# Mutating an antibody against an archaeal UPF0146 protein

The target was HA275_00930, a UPF0146 protein from a Halobacteriales archaeon. Its binding site spanned strands, loops and a helical stretch, mixing hydrophobic and charged side chains.

Target sequence: MHSDSTTSLLSILRPFKRLVEVGIGSRFDVAHSLSENRIIVATDIHQCNPPDGVQFVLDDICDPLLDLYSKADIIYALNLPPELHQPTLNVALQVKSKFLFTTLGNDFPEIPVRIETTPGETIYWALE

Starting antibody Fv: VH: EVQLLESGGGLVQPGGSLRLSCAASGFTISNADMNWVRQAPGKGLEWVSSIKANDGSTYYADSVKGRFTISRDNSKNTLYLQMNSLRAEDTAVYYCAGELLISAVDVWGQGTTVTVSS VL: DIQMTQSPSSLSASVGDRVTITCRSSQRTSSAVNWYQQKPGKAPKLLIFVTKVLQSGVPSRFRGSGSETDFTLTISGLQPEDSATYYCQQDYNDRLTFGGGTKVEIK

In silico complex, binder last:
Amino acid sequence: MHSDSTTSLLSILRPFKRLVEVGIGSRFDVAHSLSENRIIVATDIHQCNPPDGVQFVLDDICDPLLDLYSKADIIYALNLPPELHQPTLNVALQVKSKFLFTTLGNDFPEIPVRIETTPGETIYWALE
Amino acid sequence: EVQLLESGGGLVQPGGSLRLSCAASGFTISNADMNWVRQAPGKGLEWVSSIKANDGSTYYADSVKGRFTISRDNSKNTLYLQMNSLRAEDTAVYYCAGELLISAVDVWGQGTTVTVSS
Amino acid sequence: DIQMTQSPSSLSASVGDRVTITCRSSQRTSSAVNWYQQKPGKAPKLLIFVTKVLQSGVPSRFRGSGSETDFTLTISGLQPEDSATYYCQQDYNDRLTFGGGTKVEIK
């Protein structure tokens, strides 16, 4: 059973086959569901233990291992802190990946975005 | 489960031709950067050719350029290597190799043997 | 084109030893190095990617490091199952380049 947030995110992300989630933290449901027919790379500055099928790499998006992202069709981030909006955009531009993210609470995008509203999430498209 | 299975190897005379096939399962081959990597008896790994997921661009090692052609048939989820004008130095085990998400070969087939001999 | 010079070409060590394999790229690149393990009669297996990240299921006794032109693979506490040939590799300018390999044997 998926929440409205998870359902919305999966609907948007399922068309992509090569995905990197930045800042996975403790929320694994989106990456885990996507990993059934995909190899999903997840990164964070803190060690995380996502379920099998999600390949986790300790990485700082502000000083990134760029080759980790170089094959991505899309980079996505859930509840991305404002200070990481620009650094993540820089990586996505450099590797020519699409990039979308969501924010927590009252946080606003610090970079140019197109807004997509879904039943469960407000999606900020930084690179299409 | 993700798998690659090569076929089409065999014994061929110098100057001959051979087509290798690599059947992919567990992923869609057009979503991965696909490679052929060979290994001559007792020698190291040598990259032969690539076809890129995003635009289908092809690349070749200098030693095979003009003689070998990499291609894929997305409807059969299969990668090919057409090898023409074969030489004794092309004798090797040929591996099908996939770069699915990371900048690394994370899926390998078990290989198919090509022997070029009179 | 890049050349990857791997050393030593072979080594022999005892169980429990620390072994170090080096890989040098012929020029500075922004590209990371990957490491593969190959046992006789088997296909290579990805061991380390992006210079230092262990592939899933790889024991923590394996470590990768390096930058620019100089990269290392270290095995701390060598085990009998580590007897294999190890290859480094870079992907640069749409070409894959492998090192010449290092055969590791157990005394």

Heavy-chain and light-chain residues belong to the antibody, and numbering runs sequentially along each chain. No experiments stand behind the structures or outcomes here; all are computed predictions. Each mutant was built on the running best and compared with it.

## 1. Heavy-chain D33N and light-chain V50A

Introducing D33N and V50A sharply lowered predicted affinity. Heavy-chain D33, in CDR-H1, had formed salt bridges with target R18 and K71, while light-chain V50, in CDR-L2, rested against target L65 and L68. The mutant could not be placed reliably on the target. Lost charge, lost hydrophobic bulk or both may have been responsible.

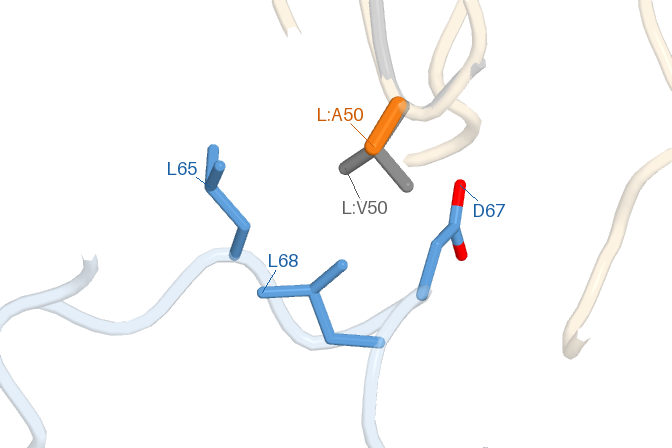
Light-chain V50A near target L65, D67 and L68, with the old side chain gray, the new one orange and target residues blue. Each close-up shows one of several predicted models, with close polar atoms joined by dashes; the text goes by what most predictions agree on, which may be fewer bonds.

## 2. Heavy-chain E99R and L101Y

For the E99R and L101Y mutant, predicted affinity declined steeply. In CDR-H3, heavy-chain E99 had paired with target K71, and heavy-chain L101 had grazed target R18 and I39 through V41. No dependable binding geometry emerged. Arginine plausibly turned attraction to the lysine into repulsion, though the bulky tyrosine may also have hurt.

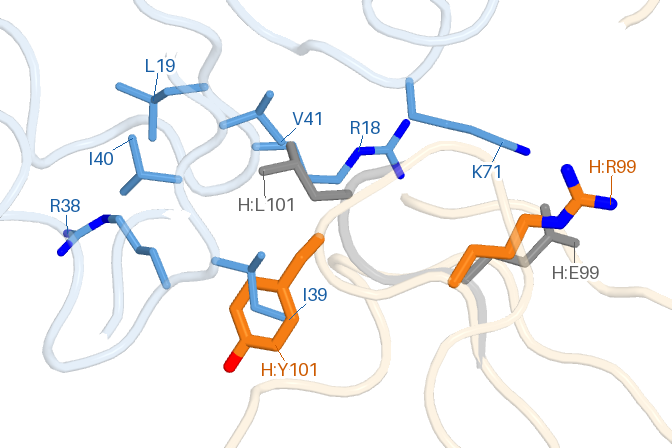
Heavy-chain L101Y and E99R laid onto the earlier design's pose, near target R18, I39, V41 and K71.

## 3. Heavy-chain S103P

With S103P, the modelled interaction was favored. This CDR-H3 serine had touched target D67 and hydrogen-bonded to target S70. Proline gave up the hydrogen bond and lay against target D67 and K71. Its ring restricts the backbone, which may have steadied the loop. The mutation was carried forward.

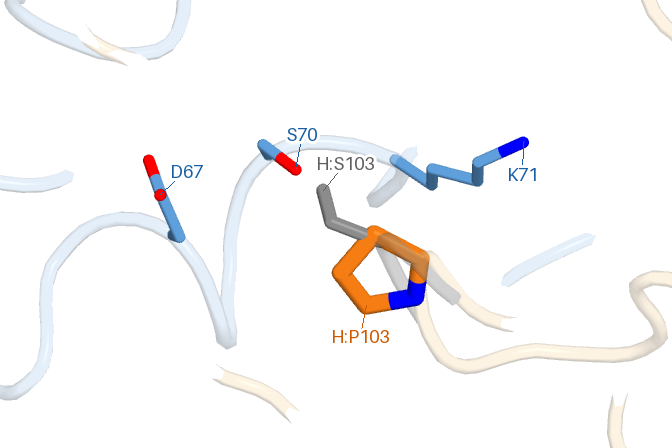
Heavy-chain S103P beside target D67, S70 and K71.

## 4. Heavy-chain F27P

For F27P, the direction of predicted binding was downward. The CDR-H1 phenylalanine had only brushed target N37, and proline made no lasting contact. Elsewhere, light-chain F49 gained contact with target Q55, but heavy-chain L101 lost its packing against target I40 and V41. The cost therefore looked indirect, perhaps arising from altered loop shape.

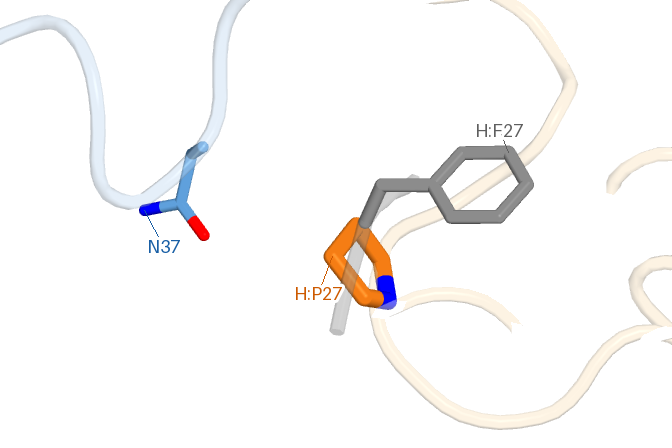
Heavy-chain F27P beside target N37.

## 5. Heavy-chain N31S and I102K

Under N31S and I102K, computed affinity moved far downward. Heavy-chain N31 had leaned on target K17 and made a backbone hydrogen bond with target R18, while heavy-chain I102 skimmed target V41 and K71. The mutant had no trustworthy pose. Adding lysine near target K71 could have caused repulsion, but neither mutation was tested alone.

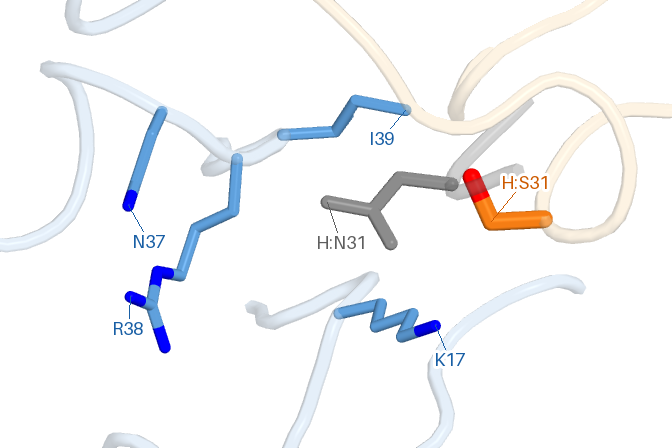
Heavy-chain N31S near target K17, N37, R38 and I39.

## 6. Light-chain F49Y and V50A

For the F49Y and V50A mutant, predicted binding strength shrank greatly. Light-chain F49, a framework residue, had sat against target V57; tyrosine instead hydrogen-bonded to target Q55 and touched target L68. Light-chain V50 had packed against target L65 and D67, whereas alanine scarcely reached target L65 and L68. The new hydrogen bond apparently could not offset poorer packing.

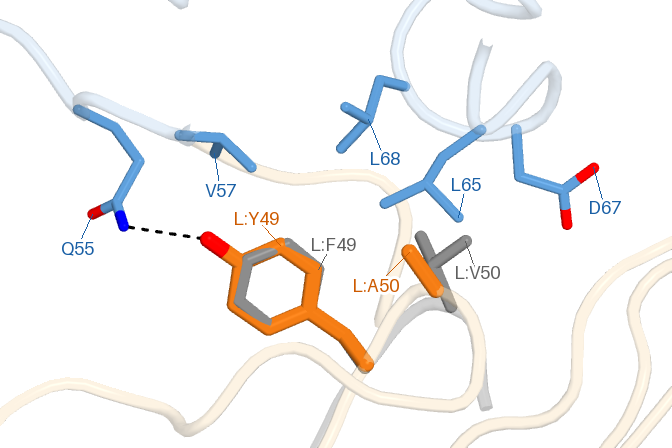
Light-chain F49Y and V50A with target Q55, V57, L65, D67 and L68.

## 7. Heavy-chain D33N and E99Q

Introducing D33N and E99Q greatly lowered predicted affinity. Heavy-chain D33 had bridged to target R18 and K71, and heavy-chain E99 to the same lysine. Their amide replacements kept nearly the same shapes, yet no convincing complex remained. This strongly suggested that negative charge mattered here, without showing which acid mattered more.

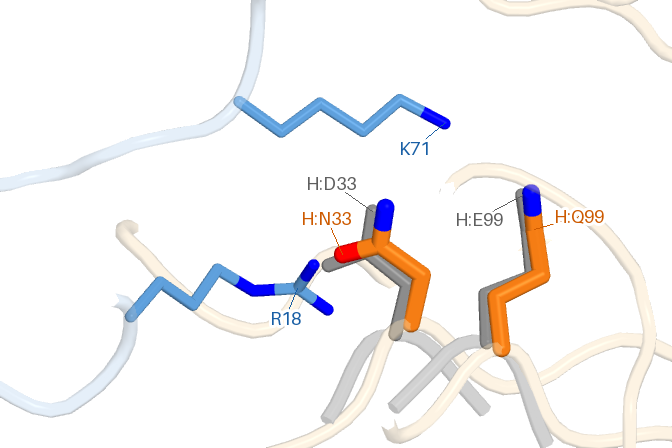
Heavy-chain D33N and E99Q with target R18 and K71.

## 8. Light-chain A32H and V50L

For the A32H and V50L mutant, modelled affinity declined sharply. Light-chain A32, in CDR-L1, had touched target D67 and made a backbone hydrogen bond to it; histidine also touched and bonded to that aspartate. Leucine at light-chain 50 kept contact with target D67 but lost target L65. The antibody shifted, possibly to accommodate the added bulk, and heavy-chain D33 lost its salt bridge to target R18.

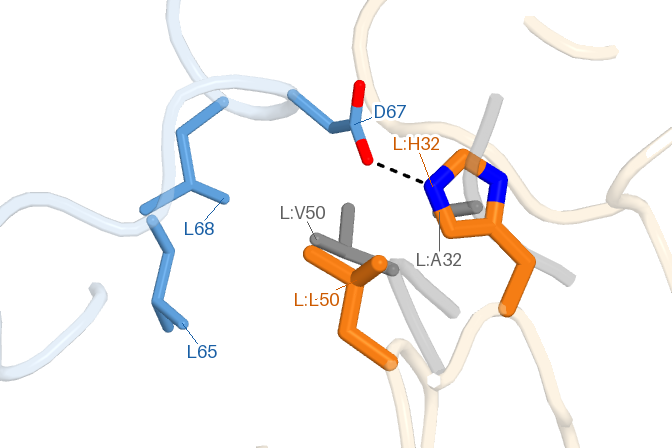
Light-chain V50L and A32H with target L65, D67 and L68.

## 9. Heavy-chain L101Q and light-chain Q55K

With L101Q and Q55K, the predicted interaction was disfavored. Heavy-chain L101 had nestled against target I39, I40 and V41. Glutamine contacted target R18, I40 and V41 and hydrogen-bonded to the target backbone at L19 and I39. Those bonds may not have repaid the cost of removing an amide from water. Light-chain 55 hardly met the target before or after, though its new charge could have contributed.

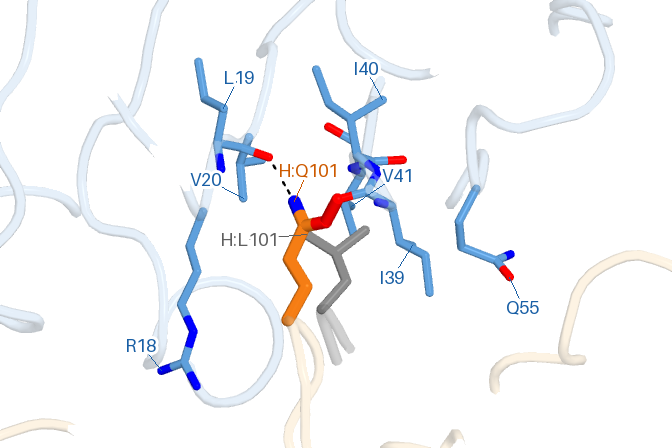
Heavy-chain L101Q among target R18, L19, I39, I40 and V41.

## 10. Heavy-chain A53V and L101V

Under A53V and L101V, predicted affinity moved upward. Heavy-chain 53, in CDR-H2, traded a backbone hydrogen bond with target K17 for packing against target R18. The smaller heavy-chain V101 held on to target I39 and V41 but released I40. Heavy-chain V2, T28 and I102 gained contacts with target I39, N37 and Q55, respectively, suggesting a closer overall fit. Both mutations joined the running best.

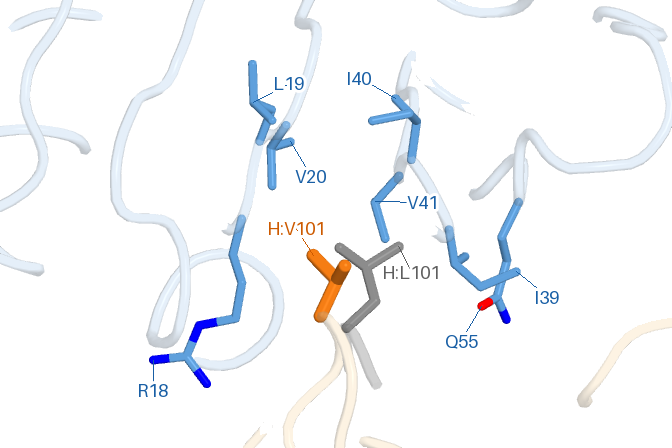
Heavy-chain L101V among target R18, I39, I40, V41 and Q55.

## 11. Heavy-chain E99Q and light-chain A32L

For the E99Q and A32L mutant, computed binding strength shrank drastically. Heavy-chain E99 had supplied a salt bridge to target K71, and light-chain A32 had fitted against target D67. No reliable pose was found. Neutralizing the acid and crowding the alanine's position were both plausible causes.

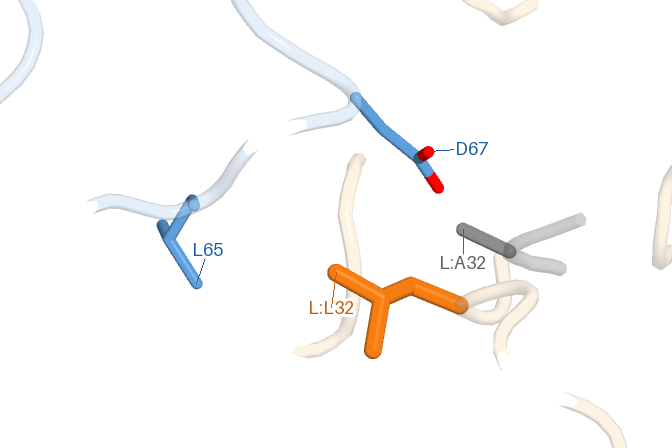
Light-chain A32L near target L65 and D67.

## 12. Heavy-chain F27E and L100T

Introducing F27E and L100T raised predicted affinity. Glutamate at heavy-chain 27 hydrogen-bonded to target N37, which phenylalanine had merely grazed, so a polar group seemed to suit this spot. Threonine at heavy-chain 100 largely gave up leucine's contact with target I39, but heavy-chain I102 picked that residue up, and heavy-chain V101 gained target R18 and I40. Although several contacts from mutant 10 disappeared, both new mutations were kept.

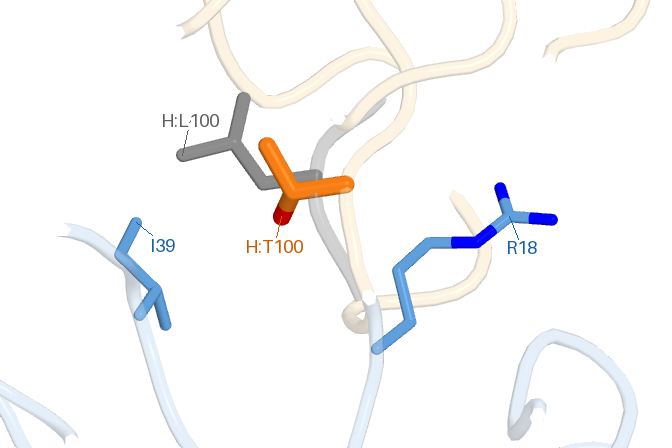
Heavy-chain L100T near target R18 and I39.

## 13. Heavy-chain P103W and light-chain F49L

For P103W and F49L, predicted binding headed steeply downward. In the running best, heavy-chain P103 lay against target L68, and light-chain F49 covered target Q55 and V57. The mutant's placement was uncertain. Tryptophan may have been too large, or leucine a poor substitute for the aromatic ring.

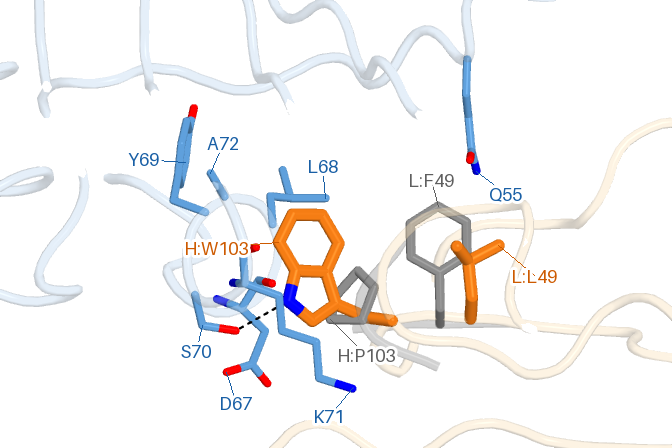
Heavy-chain P103W and light-chain F49L near target Q55, D67, L68 and K71.

## 14. Heavy-chain E27F and S30R

With E27F and S30R, the modelled interaction was strongly disfavored. Restoring phenylalanine at heavy-chain 27 removed the hydrogen bond to target N37. Heavy-chain S30 had only brushed target K17, whereas arginine pressed against it, bringing positive charges together. Either change could explain the drop.

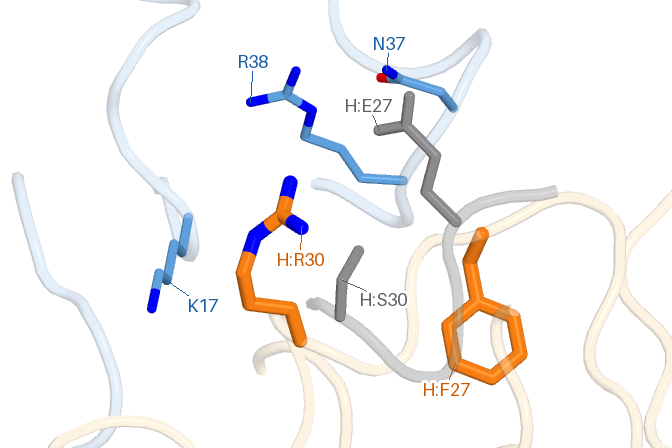
Heavy-chain E27F and S30R near target K17, N37 and R38, with the old binder laid onto the new pose.

## 15. Heavy-chain V53A and V101L

Under V53A and V101L, which reversed mutant 10, predicted affinity moved sharply downward. Alanine at heavy-chain 53 lost valine's contact with target K17. Heavy-chain V101 had reached target R18, L19, I39, I40 and V41, but leucine retained only I39. The larger side chain thus touched less, suggesting that compact valine seated better, although the paired mutations could not be separated.

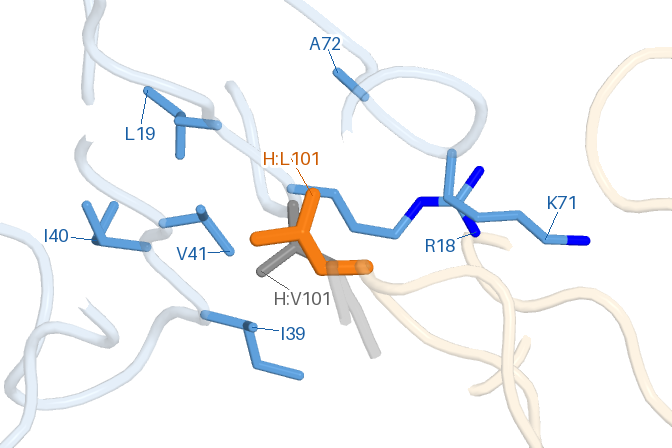
Heavy-chain V101L among target R18, L19, I39, I40 and V41.

## 16. Heavy-chain D33Y and N54Y

For the D33Y and N54Y mutant, expected binding strength shrank severely. Heavy-chain D33 had paired with target R18 and K71, and heavy-chain N54 had hydrogen-bonded to target D73. No credible arrangement survived. Large neutral rings probably fitted this charged patch poorly.

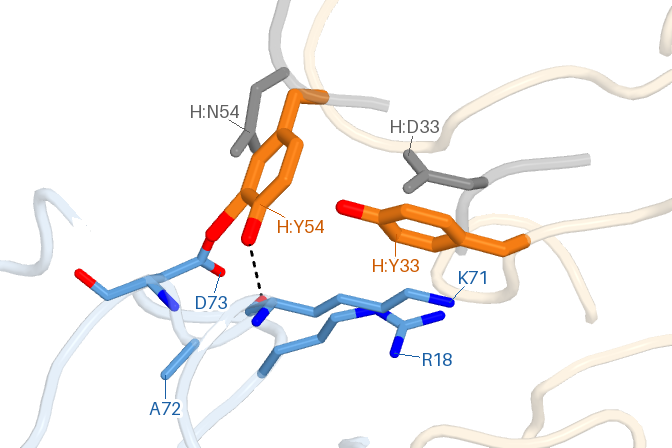
Heavy-chain D33Y and N54Y with target R18, K71, A72 and D73.

## 17. Heavy-chain P103I and light-chain K52Y

Introducing P103I and K52Y lowered predicted affinity considerably. Isoleucine at heavy-chain 103 touched target D67 instead of L68. Tyrosine at light-chain 52 kept lysine's contact with target L65 and added a hydrogen bond to the backbone of target L58. However, heavy-chain N31, E99 and V101 lost packing against target K17, K71 and R18, respectively, perhaps because proline no longer constrained CDR-H3.

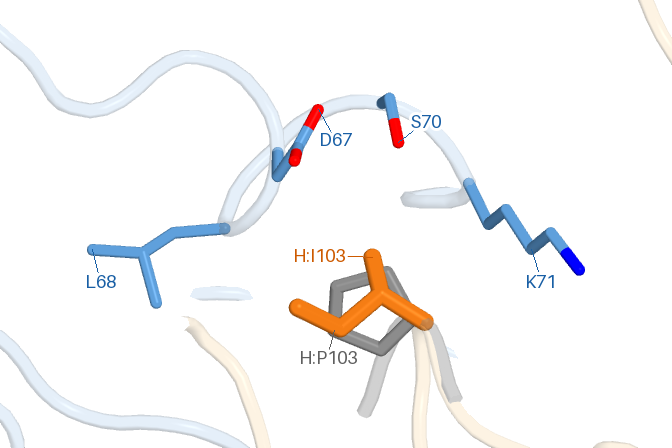
Heavy-chain P103I beside target D67, L68, S70 and K71.

## What this target wants from a binder

Mutant 12 was the overall best, with far better predicted binding than the start. It carried heavy-chain F27E, A53V, L100T, L101V and S103P.

Final sequence: VH: EVQLLESGGGLVQPGGSLRLSCAASGETISNADMNWVRQAPGKGLEWVSSIKVNDGSTYYADSVKGRFTISRDNSKNTLYLQMNSLRAEDTAVYYCAGETVIPAVDVWGQGTTVTVSS VL: DIQMTQSPSSLSASVGDRVTITCRSSQRTSSAVNWYQQKPGKAPKLLIFVTKVLQSGVPSRFRGSGSETDFTLTISGLQPEDSATYYCQQDYNDRLTFGGGTKVEIK

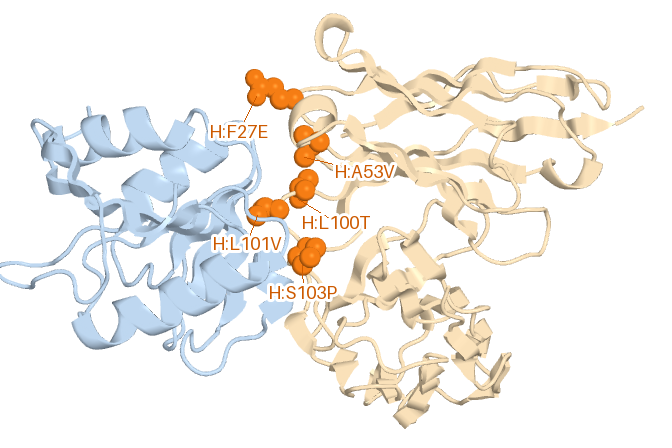
The final complex, with the target pale blue, the binder pale orange and side chains that differ from the start as orange spheres.

The predictions favored acids at heavy-chain 33 and 99, facing the target's R18 and K71 patch, and a compact hydrophobic valine at heavy-chain 101 against target I39 through V41. They also favored proline at heavy-chain 103, the only improvement traced to a single mutation. Around these, the best model placed heavy-chain V53 against target K17, with polar heavy-chain E27 and N54 hydrogen-bonding to target N37 and D73.

The favored light chain kept a small A32, an aromatic F49 and a medium-sized V50, which met target D67, V57 and the L65 and L68 pair, respectively.

The predictions argued against neutralizing the acids, adding positive charge near target K17 or K71, placing proline at heavy-chain 27, and resizing those light-chain side chains. Most of these lessons came from paired mutations, so individual contributions remain inferences. Extra hydrogen bonds did not guarantee better predicted binding, and several mutants that gained them while losing packing fared worse.